The target is an Hsp20/alpha crystallin family protein from Bacteroidota, or possibly one domain of it, and belongs to the small heat shock proteins. The site is an exposed beta strand, together with neighboring loops and a helical stretch near the start of the chain.

Target sequence: MSNSSQSDDMFQQLRDGFSELGKKVSGFMDDVFSGEGGDLRVATDIYLAPGEYIIQMELPGVQKGDVSIQIHDGILLVKGAKHRPEGAETFPYERQERRFGQFQRSFPLPVSVEMEGIKAKYDAGLLTIRFPRHADQEDDRSSEIHID

The starting design, a minibinder of 65 residues: SEGLPVITLDQFRALERELVRNGASYTLWWPDPEDDPEFAEVNVYDARGRFIYAARISREEAARQ

In silico complex, binder last:
């Protein structure tokens, strides 16, 4: 019972900290920037081209067959896996900076993005997803996207 | 991740809509079980890609994403 109460308090602290984000975050950013969460980001750029919304993700060490792209309720989900070498029990690392396991990177998509005509390409550890944009009609269907 | 706060999937989903509305993004990590048999990690980033916070979710709840 008390553990549940502490979890609710921690959740409220996170929500309170986030709600101040859009106003002033220099002190919060300094504390967070020195934190450790960013080491495992799936590095991602988003940019606009004429008629396109483009997302590029660096997925080093991830094979094309281990990457999937899905869209649910206007949220892009890129899932993947980084596989450990065989014999994990017998590999006592001297140093391990790589993280292994499964990941999911989620981004909200702007309402201007069309759900038809999406193209994706994976080459040399870089995933590029191109969305047509400027359609007035929204597509709220979930979909899975083929990767070339 | 052992020092990170633990949240439930319901708590994460309740926050997720506000995160998305503010342009934030997130990563979920499921370490191999030999590295962390109990938890997945959530890392949240602002609209410019700066780290905001991290938390843990039980692997059972994270697998339901």
């Amino acid at each position: 019972m008390s553990n549940s109460s502490q979890s609710d308090d921690m959740f409220q602290q996170l929500r309170d900290g986030f709600s101040e984000l859009g106003k002033k975050v220099s002190g919060f950013m300094d504390d967070v920037f020195s934190g450790e969460g960013g080491d495992l980001r799936v590095a991602t750029d988003i940019y606009l081209a004429p008629g396109e919304y483009i997302i590029q993700m660096e997925l080093p060490g991830v094979q094309k067959g281990d990457v999937s792209i899905q869209i649910h309720d206007g949220i892009l989900l890129v899932k993947g896996a980084k596989h450990r070498p065989e014999g994990a029990e017998t590999f006592p690392y001297e140093r391990q900076e790589r993280r292994f396991g499964q990941f999911q990177r989620s981004f909200p998509l702007p309402v201007s993005v069309e759900m038809e005509g999406i193209k994706a390409k994976y080459d040399a550890g870089l995933l590029t997803i191109r969305f047509p944009r400027h359609a007035d009609q929204e597509d709220d269907r979930s979909s899975e996207i083929h990767i070339d | 991740s052992e020092g990170l706060p633990v949240i439930t999937l319901d708590q994460f989903r309740a926050l997720e809509r506000e995160l998305v509305r503010n342009g934030a993004s997130y990563t979920l990590w499921w370490p191999d079980p030999e590295d962390d048999p109990e938890f997945a990690e959530v890392n949240v980033y602002d609209a410019r890609g700066r780290f905001i916070y991290a938390a843990r979710i039980s692997r059972e709840e994270a697998a339901r994403q």

All structures here were computed, and every gain, loss or tie was an estimate from calculation, with nothing measured.

In the starting model, the binder's first strand ran alongside the target's, with binder Y26, L28 and W30 making backbone hydrogen bonds to target S106, Q104 and Q102. Binder D32 and D35 formed salt bridges with target R84, as did binder E41 with target R99. The binder's first helix touched target F18, I75 and P108. Each step made one change to the running best, initially this design, and was judged against it.

The first step, Q to L at position 11, came out about even in the calculation. The glutamine, in the binder's first helix, had no steady contact with the target, whereas leucine packed against target L14. Two leucines make a natural hydrophobic pair, but this one brought no clear gain, and the glutamine stayed.

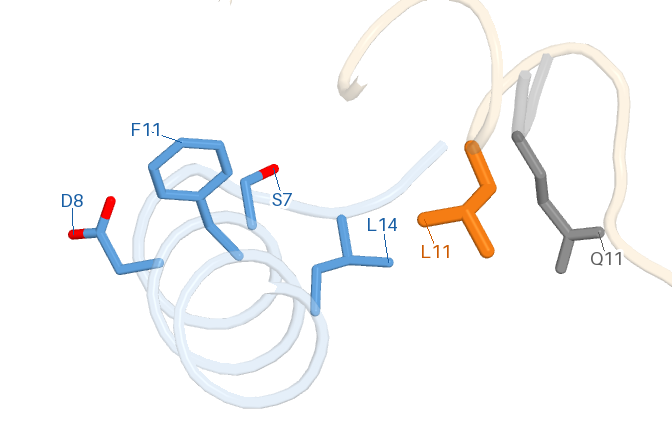
Q to L at binder position 11 near target F11 and L14, with the old side chain in gray, the new one in orange and target residues in blue, as in all the close-ups. Here and below, any dashes link polar atoms that lie close in one sampled model; the text follows the consensus of the predictions, so the two can differ.

W to N at position 29 was strongly disfavored by the calculation. The tryptophan, on the binder's first strand, had rested against target L40 and F103, and with asparagine the binder could no longer be placed with confidence. A small polar amide was probably a poor substitute for a ring between these greasy side chains.

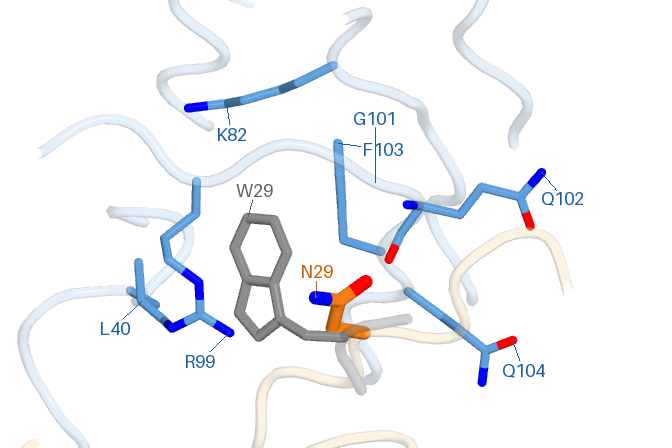
W to N at binder position 29, laid onto the earlier design's pose, with target L40, Q102 and F103.

The calculation strongly disfavored Y to K at position 26. The tyrosine had paired its backbone with target S106, while also hydrogen bonding to that residue and packing against it. The lysine variant had no reliable pose. Lysine has the same backbone groups to offer, so the likely problem was the exchange of a broad ring for a flexible, charged chain.

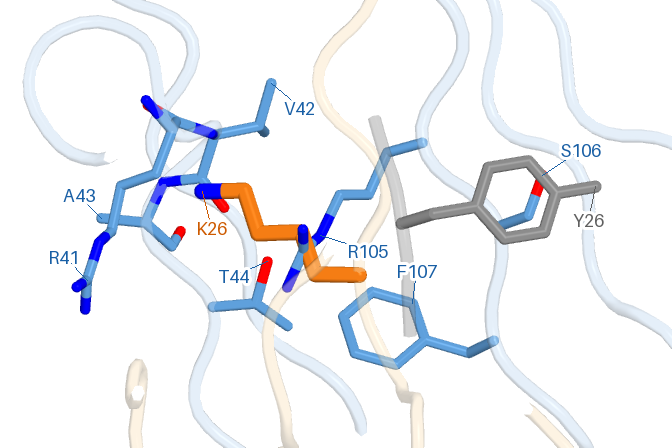
Y to K at binder position 26, laid onto the earlier design's pose, with target R105, S106 and F107.

Y to D at position 26 was also strongly disfavored, and again left the binder's placement uncertain. Aspartate can accept hydrogen bonds, but it is short and could hardly cover target S106 as tyrosine had. Since both charges fared badly, the loss of the tyrosine seemed to matter more than the sign of the charge.

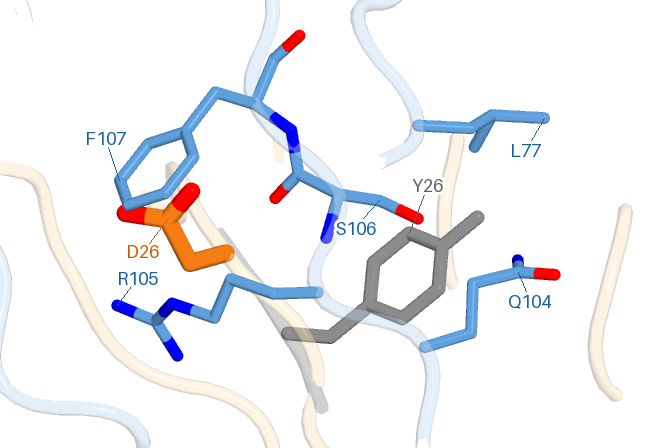
Y to D at binder position 26, laid onto the earlier design's pose, with target Q104, R105 and S106.

Next came S to N at position 25, which the calculation strongly disfavored. The serine, on the binder's first strand, had hydrogen bonded to target R105 and sat against target F107. No dependable pose emerged with asparagine. Both residues are polar, so the larger amide may simply not have fitted where the two strands met.

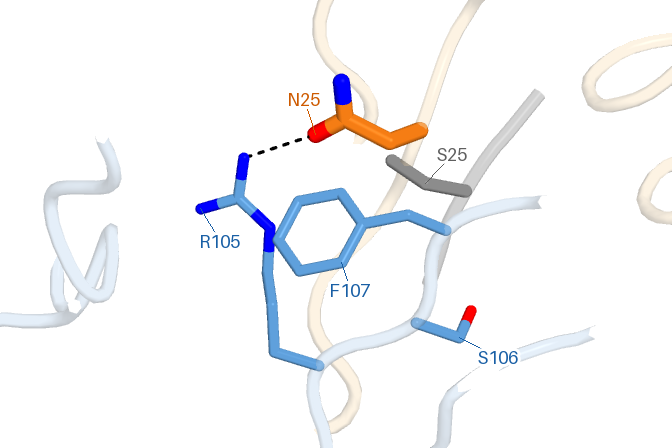
S to N at binder position 25, with target R105, S106 and F107.

Changing Q to E at position 11 made little difference to the calculation. The binder shifted on the target, but glutamate, like glutamine, found no lasting partner there. This helix position had now tolerated both a hydrophobic and an acidic replacement, and the running best stayed as it was.

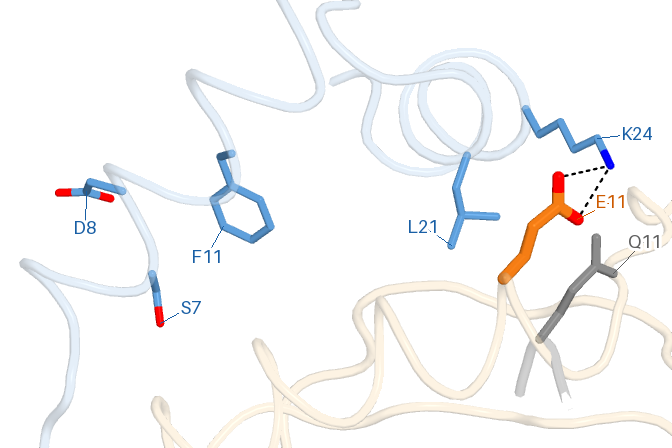
Q to E at binder position 11, with target F11, L21 and K24.

L to S at position 15 was disfavored by the calculation. The leucine had no steady target contact, yet the serine variant lacked a trustworthy pose, so the contacts did not explain the result. One possibility is that leucine supported the binder's own first helix, since serine is both less hydrophobic and a poorer helix former.

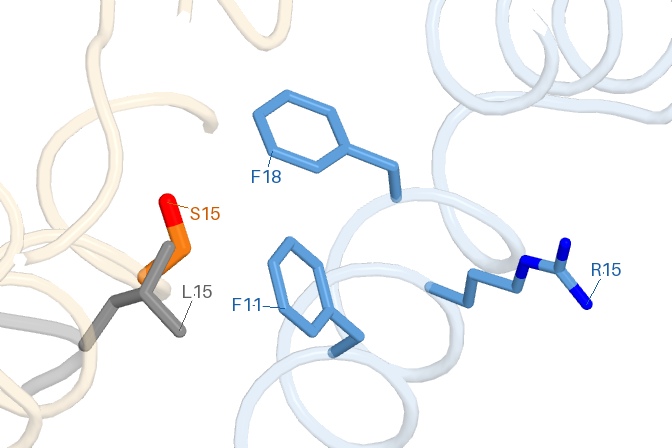
L to S at binder position 15, with target F11, R15 and F18.

W to F at position 29 was favored by the calculation and became the running best. Tryptophan had packed on target L40 and F103. Phenylalanine kept the contact with L40 and lay along target R99, F100, G101 and Q102, where a loop leads into the strand. Taken with the asparagine result, this suggested a place suited to an aromatic side chain, with the smaller ring settling in more easily.

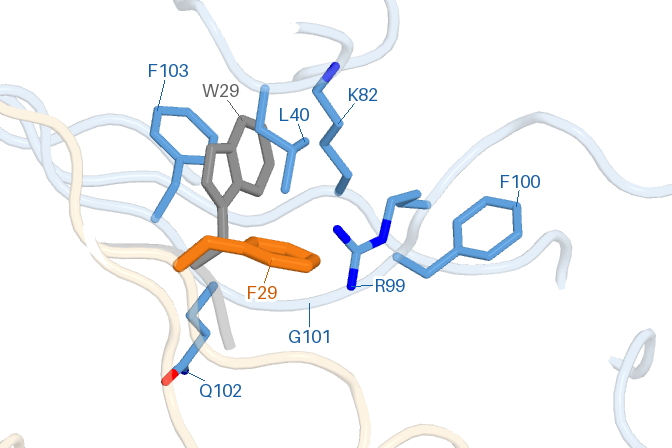
W to F at binder position 29, with target L40 and the stretch from R99 to F103.

The calculation favored N to E at position 43, and this change was carried forward too. The asparagine, on the binder's second strand, had made no steady target contact. Glutamate hydrogen bonded to the backbone of target G38 and D39 and packed against target G38 and L40. The pose shifted, with binder T27 gaining a hydrogen bond to the backbone of target L40 and packing on it, and binder V20 touching target P108.

The new carboxylate lay close to the like charge of target D39. Loops often expose backbone NH groups that suit a carboxylate, however, and the new contacts apparently outweighed any repulsion.

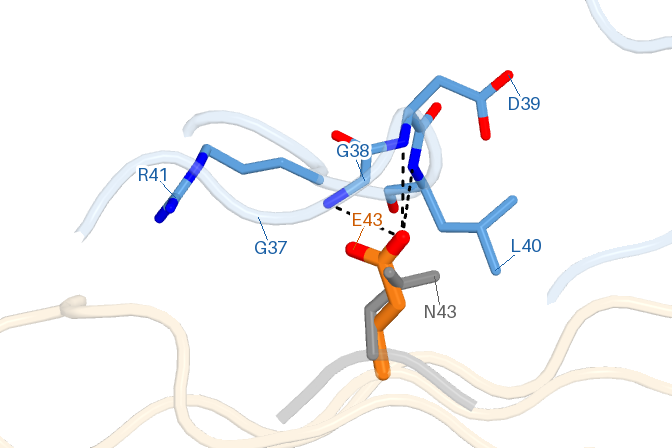
N to E at binder position 43, with the target loop from G37 to R41.

With L to V at position 28, the calculation was essentially indifferent. Valine, which is well suited to beta strands, kept the backbone hydrogen bonding that leucine had made with target Q104. The binder moved and its L15 came against target L14, but the leucine at position 28 was retained.

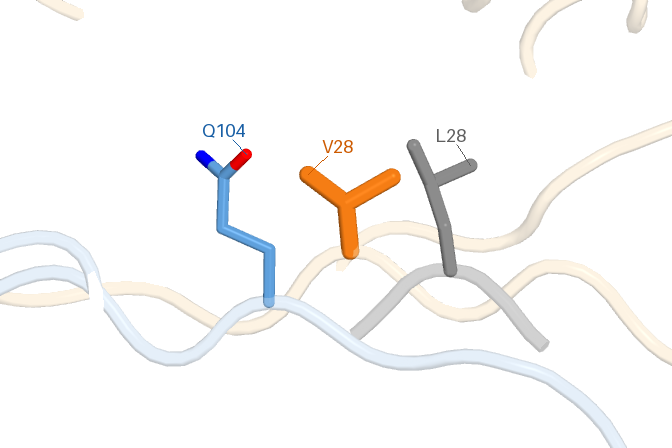
L to V at binder position 28, with target Q104.

F to L at position 51 was favored by the calculation, giving a new running best that also held F29 and E43. In this binder loop, phenylalanine had packed on target G37. Leucine kept that contact and, in a shifted pose, also reached F33 in a target helix. The branched side chain may have fitted this corner better than a flat ring while remaining hydrophobic enough for F33.

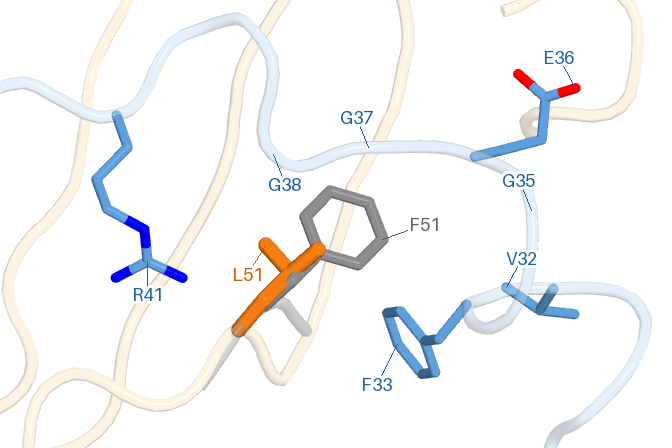
F to L at binder position 51, with target F33, E36 and G37.

L to A at position 28 was disfavored by the calculation. Alanine preserved the backbone pairing with target Q104 but lost the packing that leucine made against it in the running best. Binder T27 gained contact with target R105, yet binder T27 and Y45 lost hydrogen bonds to the backbone of target L40 and R41, and binder W30 left target F103. Given that valine had been tolerated, a methyl group was probably too little to hold the strand in place.

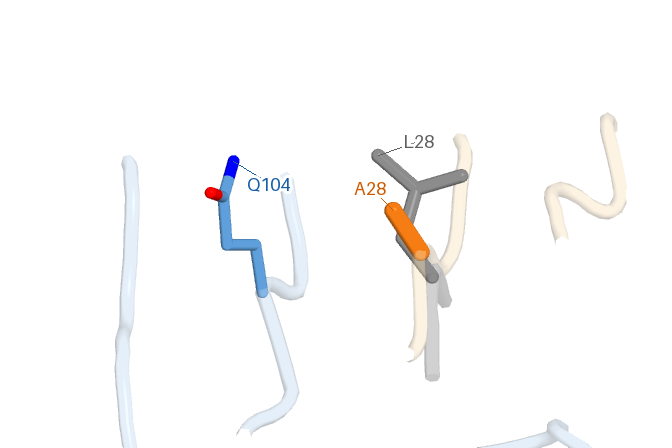
L to A at binder position 28, with target Q104.

The calculation strongly disfavored L to H at position 28. Histidine kept both the backbone pairing and the packing with target Q104, so the local contacts offered no explanation. Elsewhere, binder V20 and S25 came away from target I75 and F107, and binder T27 lost its hydrogen bond to target L40. New contacts, including one from binder D35 to target Q96, did not compensate. A polar ring may have seated the strand less well than a branched hydrocarbon.

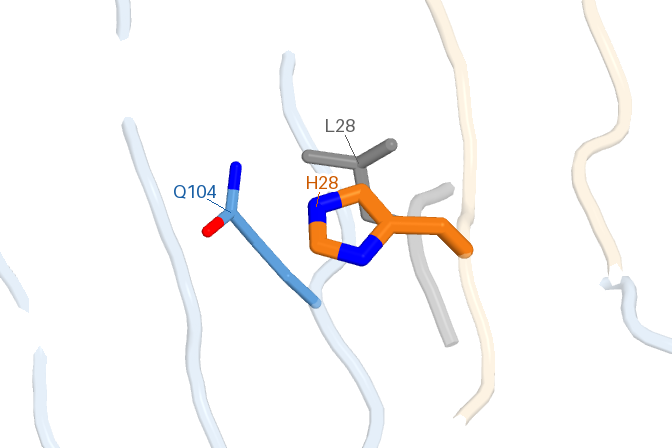
L to H at binder position 28, with target Q104.

E to F at position 43 was disfavored by the calculation. By then the glutamate packed on target G37, G38 and L40 and hydrogen bonded to the backbone of target G38, D39 and L40. Phenylalanine, whose ring has no equivalent of the carboxylate oxygens, packed only on target R41. As the pose shifted, binder T27 lost its hold on target L40, and binder F29 lost contact with target F103.

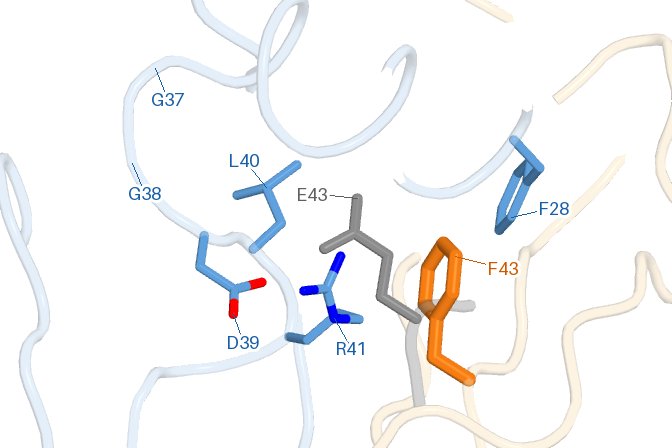
E to F at binder position 43, with target G38, D39, L40 and R41.

R to L at position 21 was neither favored nor disfavored by the calculation. Neither side chain at this spot in the binder's first helix touched the target consistently, so trading a charge for a hydrophobic group had little to act on. The arginine remained.

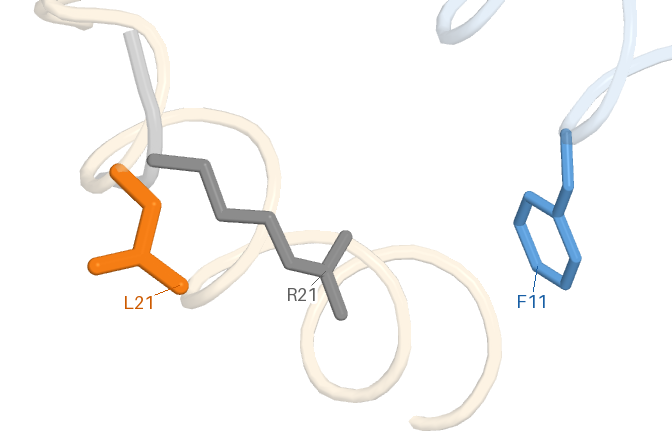
R to L at binder position 21, with target F11.

R to Y at position 21 likewise left the calculation about level. Tyrosine found no steady partner either, and although binder L51 lost its contact with target F33, there was no clear cost. That was a reason not to credit the earlier gain at position 51 to this contact alone.

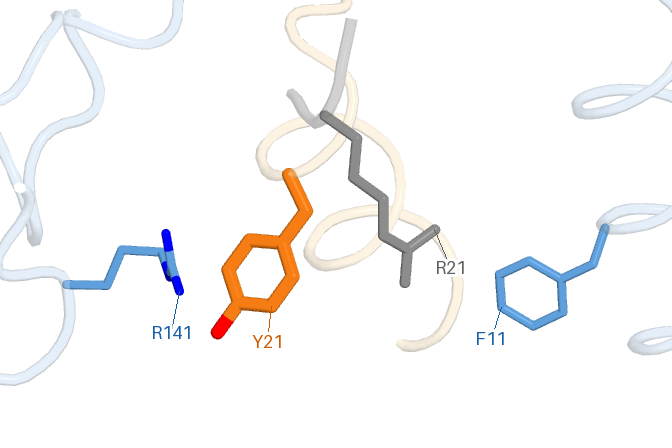
R to Y at binder position 21, with target F11 and R141.

The calculation showed no real preference for L to F at position 19. This leucine in the binder's first helix had packed on target F18 in the starting design, but had no steady contact in the running best. The larger ring did not establish one, and the change was not kept.

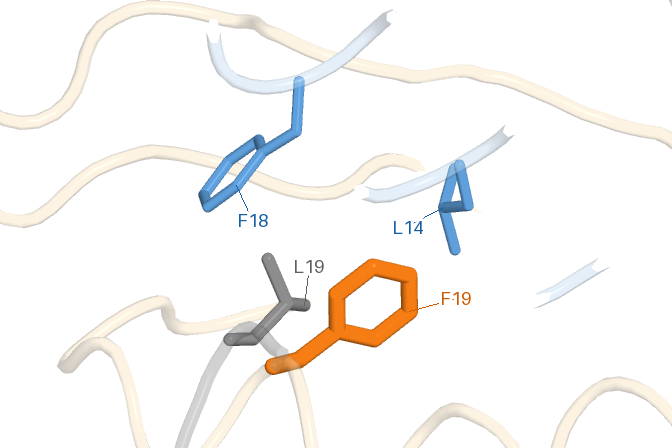
L to F at binder position 19, with target L14 and F18.

E to K at position 43 was strongly disfavored by the calculation. Where glutamate had bonded to the loop's backbone, lysine only grazed target D39 and R41. The pose shifted and binder Y26 gained packing on target Q104, but binder T27 parted from target L40 and binder W30 from target F103. Lysine might look like the natural partner for an aspartate, yet its amine cannot accept hydrogen bonds from backbone NH groups, which probably mattered more here.

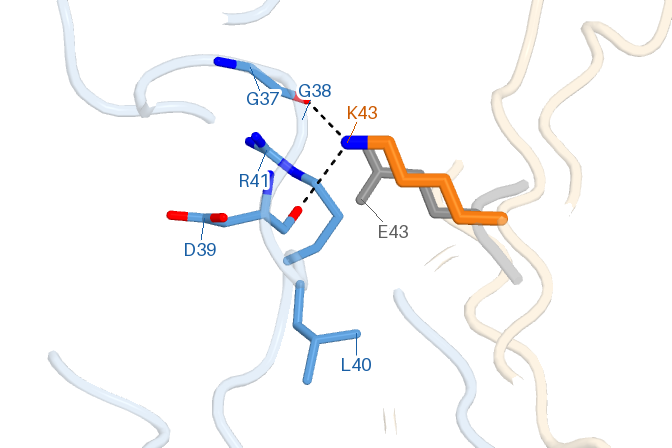
E to K at binder position 43, with target G38, D39, L40 and R41.

For Y to Q at position 26, the calculation was strongly unfavorable. In the running best, tyrosine hydrogen bonded to target Q104, R105 and S106, partly through its backbone, and packed on S106. With glutamine, no convincing pose was found. A neutral polar residue had thus fared like the charged ones, pointing to the shape and surface of the tyrosine as the likely requirement.

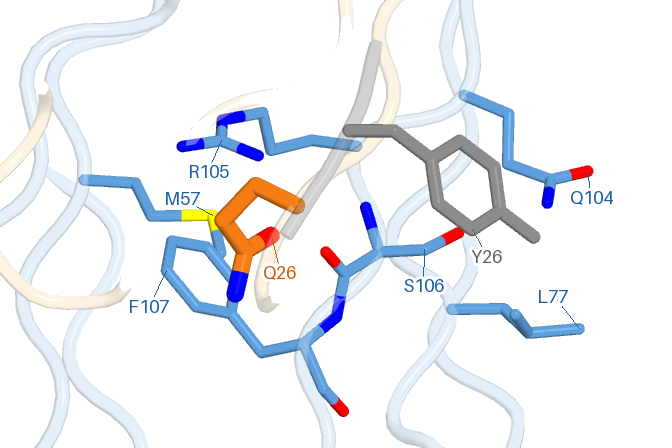
Y to Q at binder position 26, laid onto the earlier design's pose, with target Q104, R105 and S106.

The overall best design carried W to F at position 29, N to E at position 43 and F to L at position 51. The calculation strongly favored it over the start, and its interface was predicted with confidence.

Final sequence: SEGLPVITLDQFRALERELVRNGASYTLFWPDPEDDPEFAEVEVYDARGRLIYAARISREEAARQ

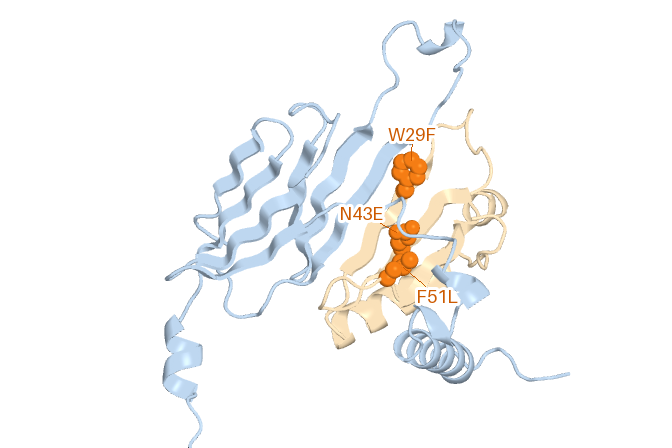
The whole final complex, with the target in pale blue, the binder in pale orange and the side chains that differ from the start as orange spheres.

For this target, the predictions favor a binder strand paired with target Q102, Q104 and S106, carrying well-fitted side chains. That means small serine at binder position 25, tyrosine at 26, a branched hydrophobic residue such as leucine or valine at 28, and an aromatic residue at 29, preferably phenylalanine, against target L40 and the stretch from R99 to F103. Beside the strand, they favor glutamate at binder position 43 to bond with the target backbone from G38 to L40, and leucine at 51 near target F33 and G37.

Binder T27 and W30 also lined the modelled interface, as did the salt bridges from binder D32, E34 and D35 to target R84 and from binder E41 to target R99, though none of these binder residues was varied. Binder positions 11, 19 and 21 tolerated the replacements tried without offering a gain.

The predictions argue against asparagine at binder positions 25 and 29, lysine, aspartate or glutamine at 26, alanine or histidine at 28, and serine in place of the helix leucine at 15. At binder position 43 they disfavor phenylalanine and especially lysine, suggesting that a side chain there should be chosen to match the target loop's backbone, even with an aspartate close by.